Interviewer: What chemical problem does this site pose?

Designer: The target, a DUF4143 domain-containing protein from Sphingobacterium, presents aromatic and aliphatic side chains among charged ones. A binder must cover the greasy parts without stranding charges away from water. All structures and binding effects here are computed estimates, untested by experiment.

Interviewer: The target sequence is: MQQKFLKTTRVTIKGYVFNGKKHIYLKSLYEINFCHYLNFLLQHKAIQDWEYEPDTFWFENIKRGTNNYLPDFRVLENNGEFTYYEVKGYMDKKSATKIKRMAKYHPDIKLILVDKPVYEDIKKKRGIIKNWGHYLTEKPISV

The starting minibinder is: MSELEKLLERMFQLMENADEEEVQELKEMFAAVVALYIDLVKISGDPDENYRVFLSIFESFLDNFEKSKEEEQ

In silico complex, binder last:
Amino acid sequence: MQQKFLKTTRVTIKGYVFNGKKHIYLKSLYEINFCHYLNFLLQHKAIQDWEYEPDTFWFENIKRGTNNYLPDFRVLENNGEFTYYEVKGYMDKKSATKIKRMAKYHPDIKLILVDKPVYEDIKKKRGIIKNWGHYLTEKPISV
Amino acid sequence: MSELEKLLERMFQLMENADEEEVQELKEMFAAVVALYIDLVKISGDPDENYRVFLSIFESFLDNFEKSKEEEQ
Repeated sequence: MQQKFLKTTRVTIKGYVFNGKKHIYLKSLYEINFCHYLNFLLQHKAIQDWEYEPDTFWFENIKRGTNNYLPDFRVLENNGEFTYYEVKGYMDKKSATKIKRMAKYHPDIKLILVDKPVYEDIKKKRGIIKNWGHYLTEKPISV
Repeated sequence: MSELEKLLERMFQLMENADEEEVQELKEMFAAVVALYIDLVKISGDPDENYRVFLSIFESFLDNFEKSKEEEQ
């Protein structure tokens, strides 16, 4: 349970999106809309599957900062390989560090940053991406 | 006639029978389909899959456009 401070005029959008198998709770509008983009790609068989936060990667012998990393999304490409995505509206120092550590400790893992320019480019095509902006505030009962 | 040529002909026929706002919508839709194809080329190195996906998206858009127009009577 996350406690929100009072007297803010800005509310972080969070909600559920169905991925074809289950409803997934997403913590930002960027993540919500990236799900709709992945569902669109899935619909047209541009990818085979996707999962939200399925894999944690560990960094051995780290003495400063976080010793693990959980990318936001994993995509199963049509060639059978995985691509991971980190959805972040802007690059901060912690995110930059995690990306550098992934490249050093897990060089075989493909990780792509969806920053604001990448997100905005996808958003320009929202007219053909079904359910853009849509989310549920409550989890449906059957799942 | 190739699948692309058939879809293009279908789009042009829709444009000839459309008002100015509908023509603009079809143009914007096609531009978005092409932009997504370019994104796919950046992600995937399989040109046959990229082309098939492009055609699938293009056809789906035309189908949706026709369906929404029919629902307007």

How do they meet?

Designer: The binder's second helix lies against the target's F40, K125 and I128, and its third against the target's F40, H44 and nearby loops. Mutations are always in the binder, and each variant is compared with the incumbent, the best design so far.

Interviewer: Binder L40 and I43 graze target L41 and K110 respectively, while I57 packs against target F40 and H44. Does L40→V + I43→F + I57→V leave binding intact?

Designer: No, predicted binding is impaired. V57 keeps both partners, but V40 and F43 make no steady contact, and binder A32 loses target K125. No single mutation can be blamed.

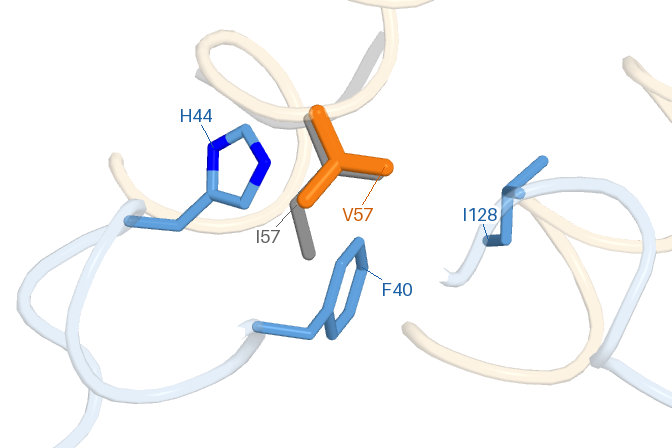
I57→V near target F40, H44 and I128, with the old side chain gray, the new one orange and target residues blue. Each close-up shows one of several predicted models, with close polar atoms joined by dashes; the text follows the consensus of the predictions, so the two can differ.

Interviewer: Binder D39 forms a salt bridge with target K125, close to the like-charged target D121. Does D39→Y make the association less stable?

Designer: Yes, far less stable in the prediction, with no reliable pose. Tyrosine removes the repulsion but also the salt bridge, and its bulk may fit poorly.

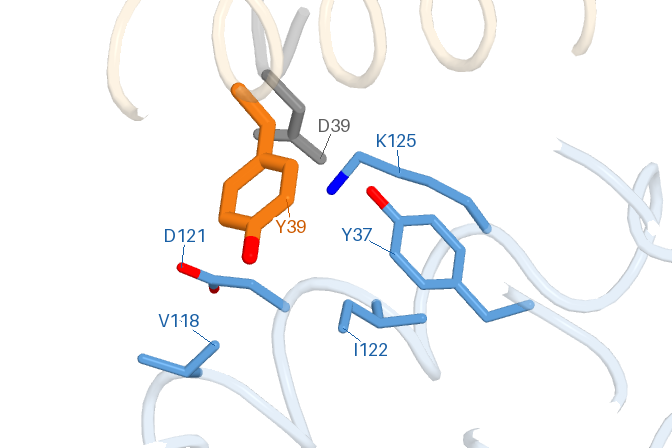
D39→Y with target Y37, D121 and K125.

Interviewer: Binder F61 has no steady target contact. Does F61→H make this a weaker binder?

Designer: Yes, it is predicted to be much weaker, and the complex becomes uncertain. The contacts don't explain why.

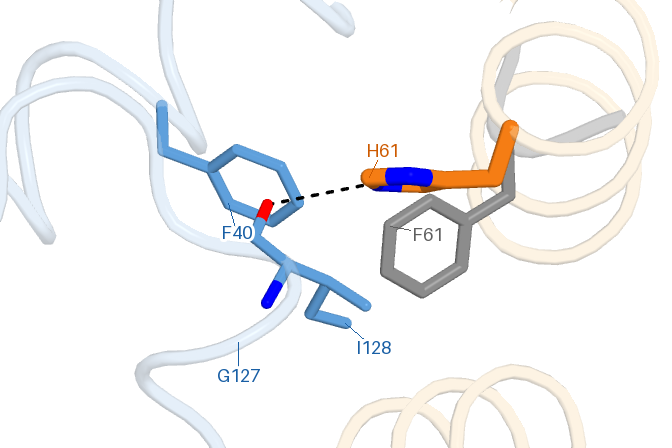
F61→H with target F40, G127 and I128.

Interviewer: Back to binder I57, against target F40 and H44. Does I57→K leave binding intact?

Designer: No, modelled binding suffers badly, and no convincing pose emerges. Burying a charge against those rings is probably costly.

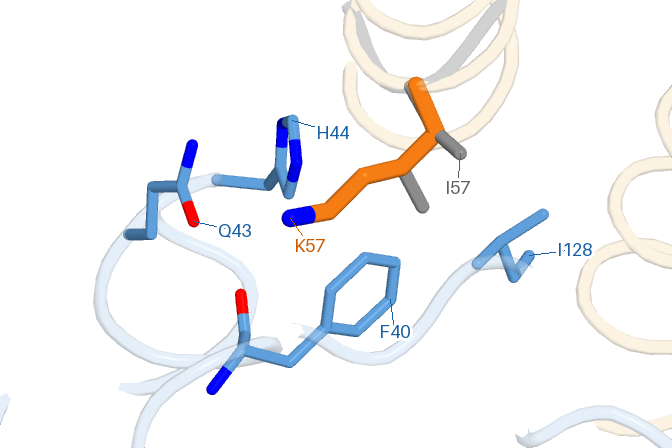
I57→K overlaid on the incumbent's pose, with target F40, Q43, H44 and I128.

Interviewer: Binder L36 packs against target F40 and K125. Does L36→V destabilize the association?

Designer: No, the computed association becomes more stable, and this is the new incumbent. Valine retains both partners, so perhaps a shorter hydrophobic side chain lets the helix settle more comfortably.

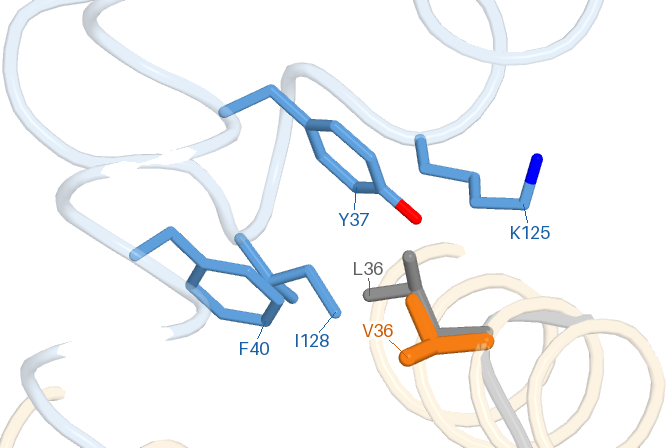
L36→V with target Y37, F40, K125 and I128.

Interviewer: Binder L40 now brushes target A46, E49 brushes target N78, and I57 still meets target F40 and H44. Does L40→M + E49→Q + I57→E give a weaker binder?

Designer: Yes, far weaker by prediction, without a trustworthy pose. A charge at position 57 is again a suspect, though the mutations aren't separated.

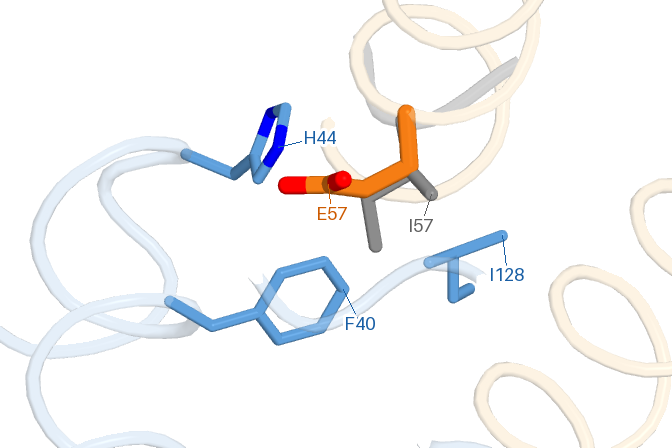
I57→E overlaid on the incumbent's pose, with target F40, H44 and I128.

Interviewer: Binder D39 pairs with target K125, I43 has no steady partner, and S56 packs against and hydrogen-bonds to target H44. Does binding survive D39→L + I43→V + S56→F?

Designer: No, predicted binding falls sharply, and the binder cannot be placed reliably. Two polar interactions are given up together, and either loss could matter.

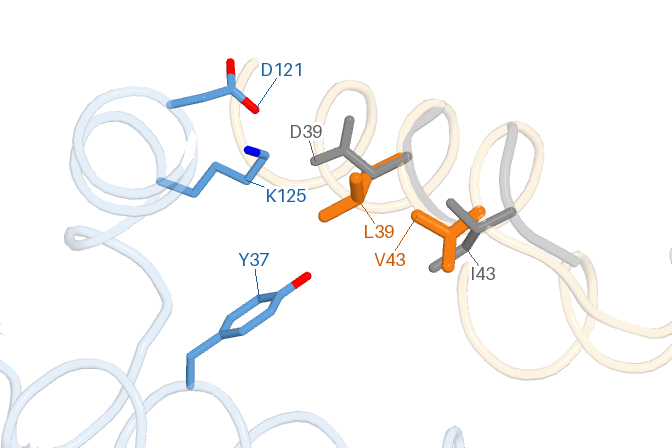
D39→L and I43→V overlaid on the incumbent's pose, with target Y37, D121 and K125.

Interviewer: D39→E keeps the charge that pairs with target K125. Is the association less stable?

Designer: Yes, much less in the model, with no dependable pose. Charge alone appears insufficient. The extra methylene may misplace the carboxylate between target K125 and D121.

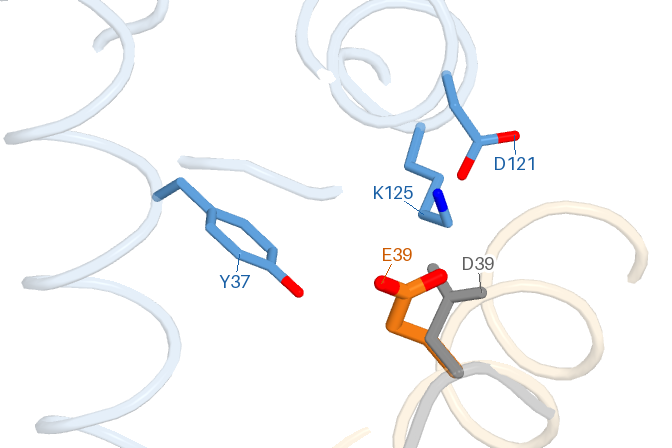
D39→E overlaid on the incumbent's pose, with target Y37, D121 and K125.

Interviewer: Binder E21 makes no steady contact, while A35 and D39 both engage target K125. Does E21→D + A35→S + D39→E weaken the binder?

Designer: Yes, greatly, according to the prediction, and the pose is unresolved. D39→E alone does similar damage, so we learn little about its companions.

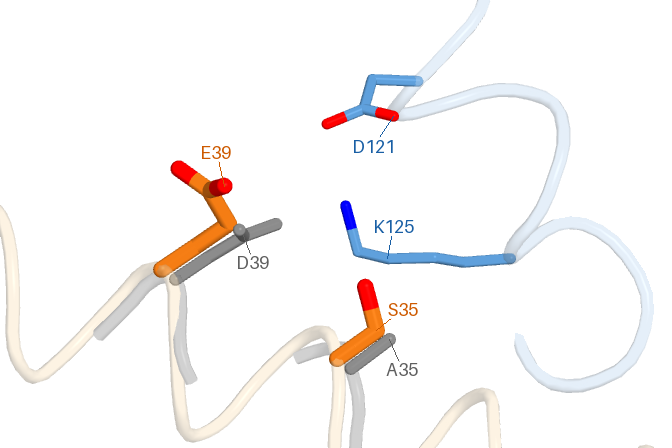
D39→E and A35→S with target D121 and K125.

Interviewer: Binder V33 rests on target I128, D39 bridges to target K125, and E49 skims target N78. Does V33→Y + D39→N + E49→K leave binding intact?

Designer: No, computed binding is severely impaired, with no credible arrangement. Asparagine keeps aspartate's size but cannot form the salt bridge. That may contribute, as may the other mutations.

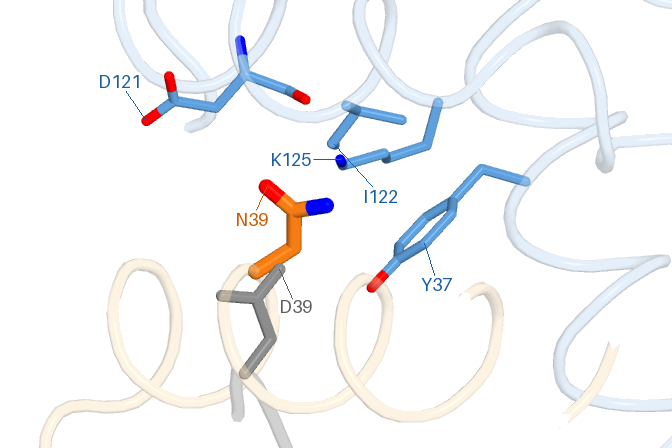
D39→N with target Y37, D121, I122 and K125.

Interviewer: Binder S56 sits against target H44 and hydrogen-bonds to it. Does S56→N make the association less stable?

Designer: Yes, the modelled complex is far less stable and its geometry uncertain. Asparagine can hydrogen-bond too, so this spot probably needs serine's short reach.

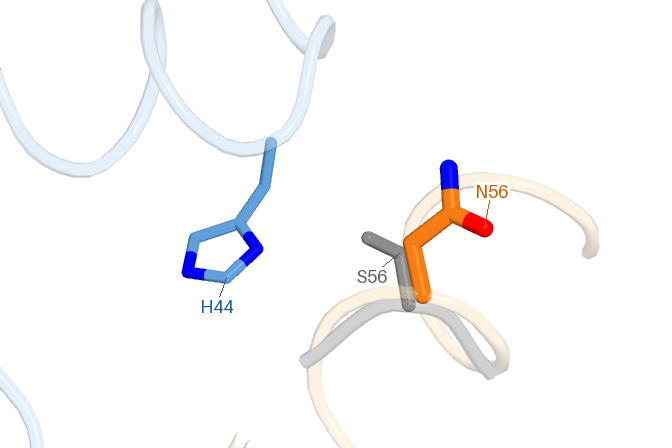
S56→N with target H44.

Interviewer: Binder F61 still lacks a steady partner. Does F61→S make a weaker binder?

Designer: No, a stronger one is predicted, and it becomes the incumbent. Serine only grazes target I128. Given the histidine result, removing a ring may help where swapping rings doesn't, but the contacts leave this unexplained.

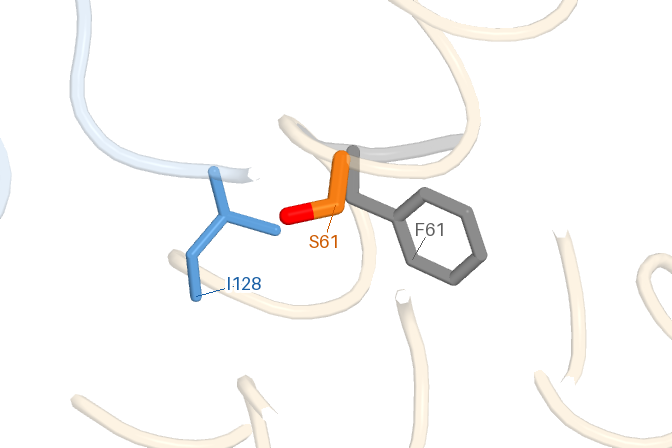
F61→S with target I128.

Interviewer: Binder A35 packs against target K125. Does A35→I preserve binding?

Designer: No, predicted binding drops steeply. Isoleucine still meets that lysine, while binder D39 is no longer close to target D121. Less repulsion should help, so the shift may instead signal that the added bulk displaces the helix.

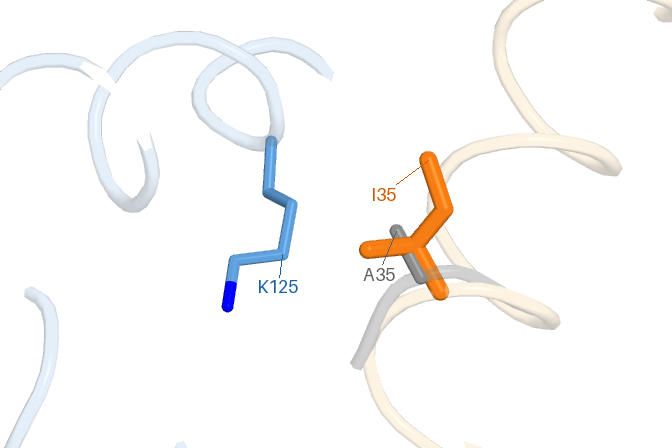
A35→I with target K125.

Interviewer: I57→A trims the side chain facing target F40 and H44. Is the association less stable?

Designer: Yes, the computed loss is large. Alanine still touches both rings, and binder S60 gains a hydrogen bond to target Q43. A methyl group probably fills too little space, so this position seems to need bulk as well as hydrophobicity.

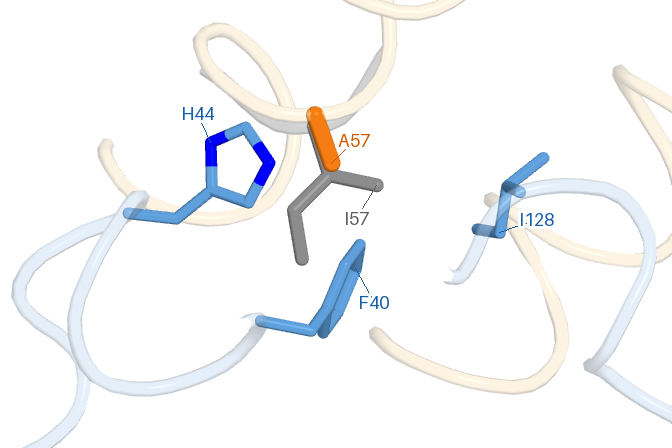
I57→A with target F40, H44 and I128.

Interviewer: Binder A32 lies against target K125 and I128. Does A32→V make this binder weaker?

Designer: Yes, weaker in the prediction. Valine keeps both contacts, but binder R52 loses a hydrogen bond to the backbone of target H44. Extra bulk on one helix may shift the other.

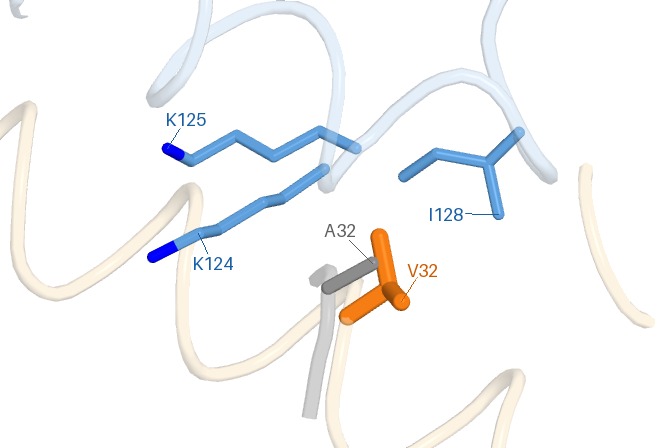
A32→V with target K124, K125 and I128.

Interviewer: Binder V53 packs against target A46. Does V53→T leave binding intact?

Designer: No, modelled binding is heavily impaired. Threonine merely skims target H44, K45 and A46, and binder R52 loses its hydrogen bonds to the target backbone at H44 and K45. The shape is similar, but replacing a methyl with a hydroxyl probably spoils the nonpolar packing.

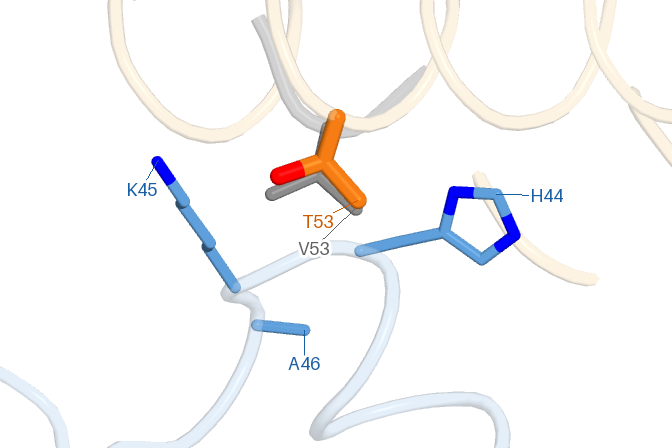
V53→T with target H44, K45 and A46.

Interviewer: Binder V33 packs on target I128, E49 lightly touches target K45 and N78, and N64 has no steady contact. Does V33→T + E49→Q + N64→M destabilize the association?

Designer: No, it is predicted to become more stable, and all three mutations pass into the incumbent. Q49 packs against and hydrogen-bonds to target N78, M64 lies on target I128 and K130, and binder V53 adds packing against target H44. Meanwhile T33 only brushes target I128, and binder R52 loses both bonds to the target backbone. The gains plausibly outweigh the losses, but no mutation can take sole credit.

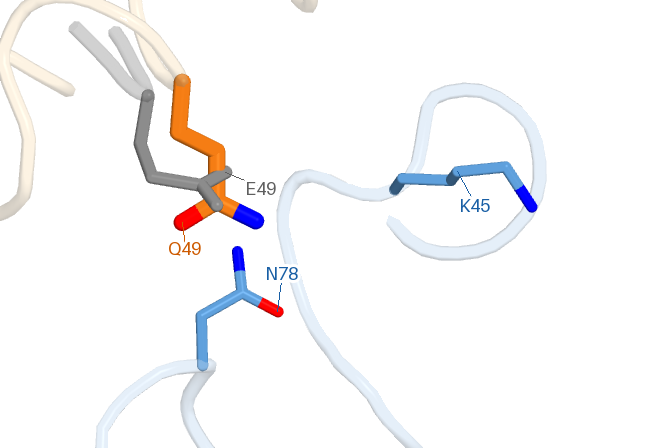
E49→Q with target K45 and N78.

Interviewer: With binder M64 on target I128 and K130, does M64→L give a weaker binder?

Designer: Yes, weaker binding is expected. Leucine keeps target I128 but loses K130, although binder L40 gains packing on target A46. Methionine's longer, flexible chain probably spans the two residues better.

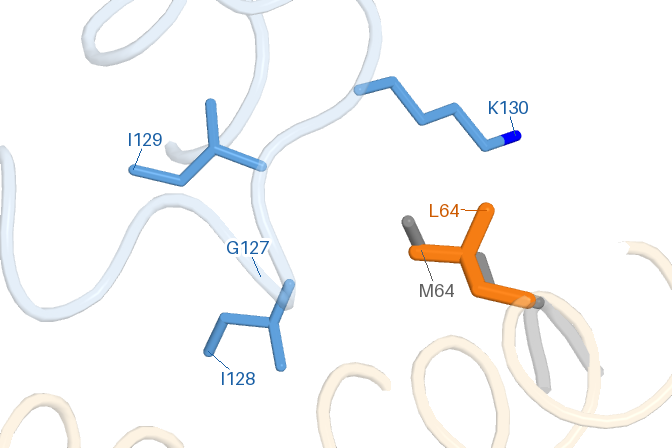
M64→L with target G127, I128, I129 and K130.

Interviewer: Binder S60 makes only glancing contact with target Q43, H44 and K130. Does S60→D leave binding intact?

Designer: Yes, predicted binding is essentially untouched, so the incumbent stays. Aspartate hydrogen-bonds to target Q43, packs against H44 and forms a salt bridge with K130. The cost of stripping water from its charge may cancel those gains.

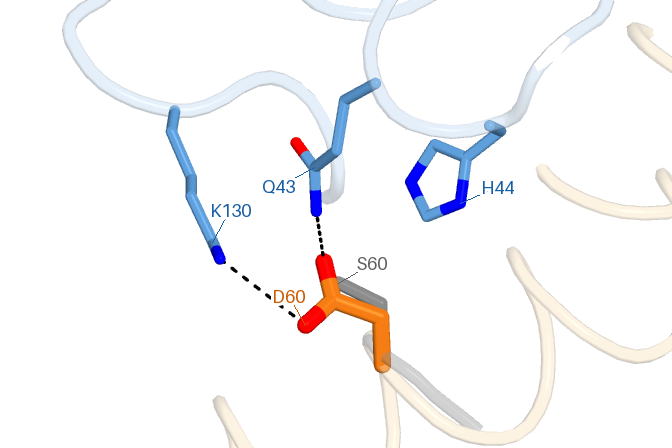
S60→D with target Q43, H44 and K130.

Interviewer: Which design is best overall?

Designer: The one carrying V33→T + L36→V + E49→Q + F61→S + N64→M. It is predicted to bind far better than the start, with a confidently modelled interface. Its sequence is: MSELEKLLERMFQLMENADEEEVQELKEMFAATVAVYIDLVKISGDPDQNYRVFLSIFESSLDMFEKSKEEEQ

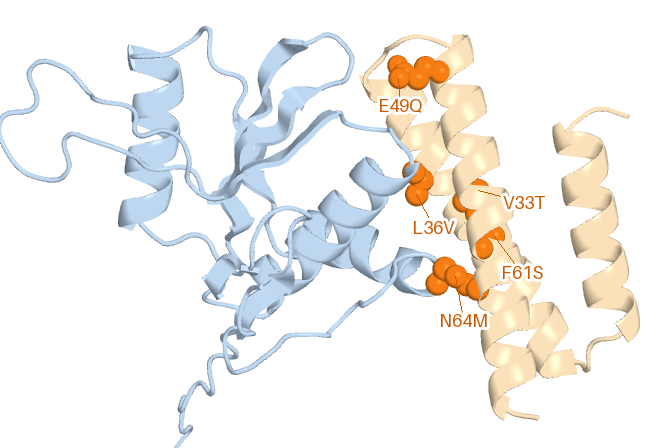
The final complex, with the target pale blue, the binder pale orange and side chains that differ from the start as orange spheres.

Interviewer: What does this target want from a binder?

Designer: The predictions favor closely fitted nonpolar packing: binder V36 and I57 against target F40, V53 against target H44 and A46, and M29 and M64 against target I128, with M64 also reaching target K130. Alanine suits binder positions 32 and 35, beside target K125, and serine suits position 61.

They also favor short polar side chains in two places, binder D39 for target K125 and binder S56 for target H44. Binder Q49 pairs with target N78, though its own benefit isn't isolated.

They argue against enlarging binder positions 32, 35, 39 or 56, charging or sharply shrinking 57, and putting a hydroxyl at 53. Additional polar contacts, as at 60, need not improve predicted binding.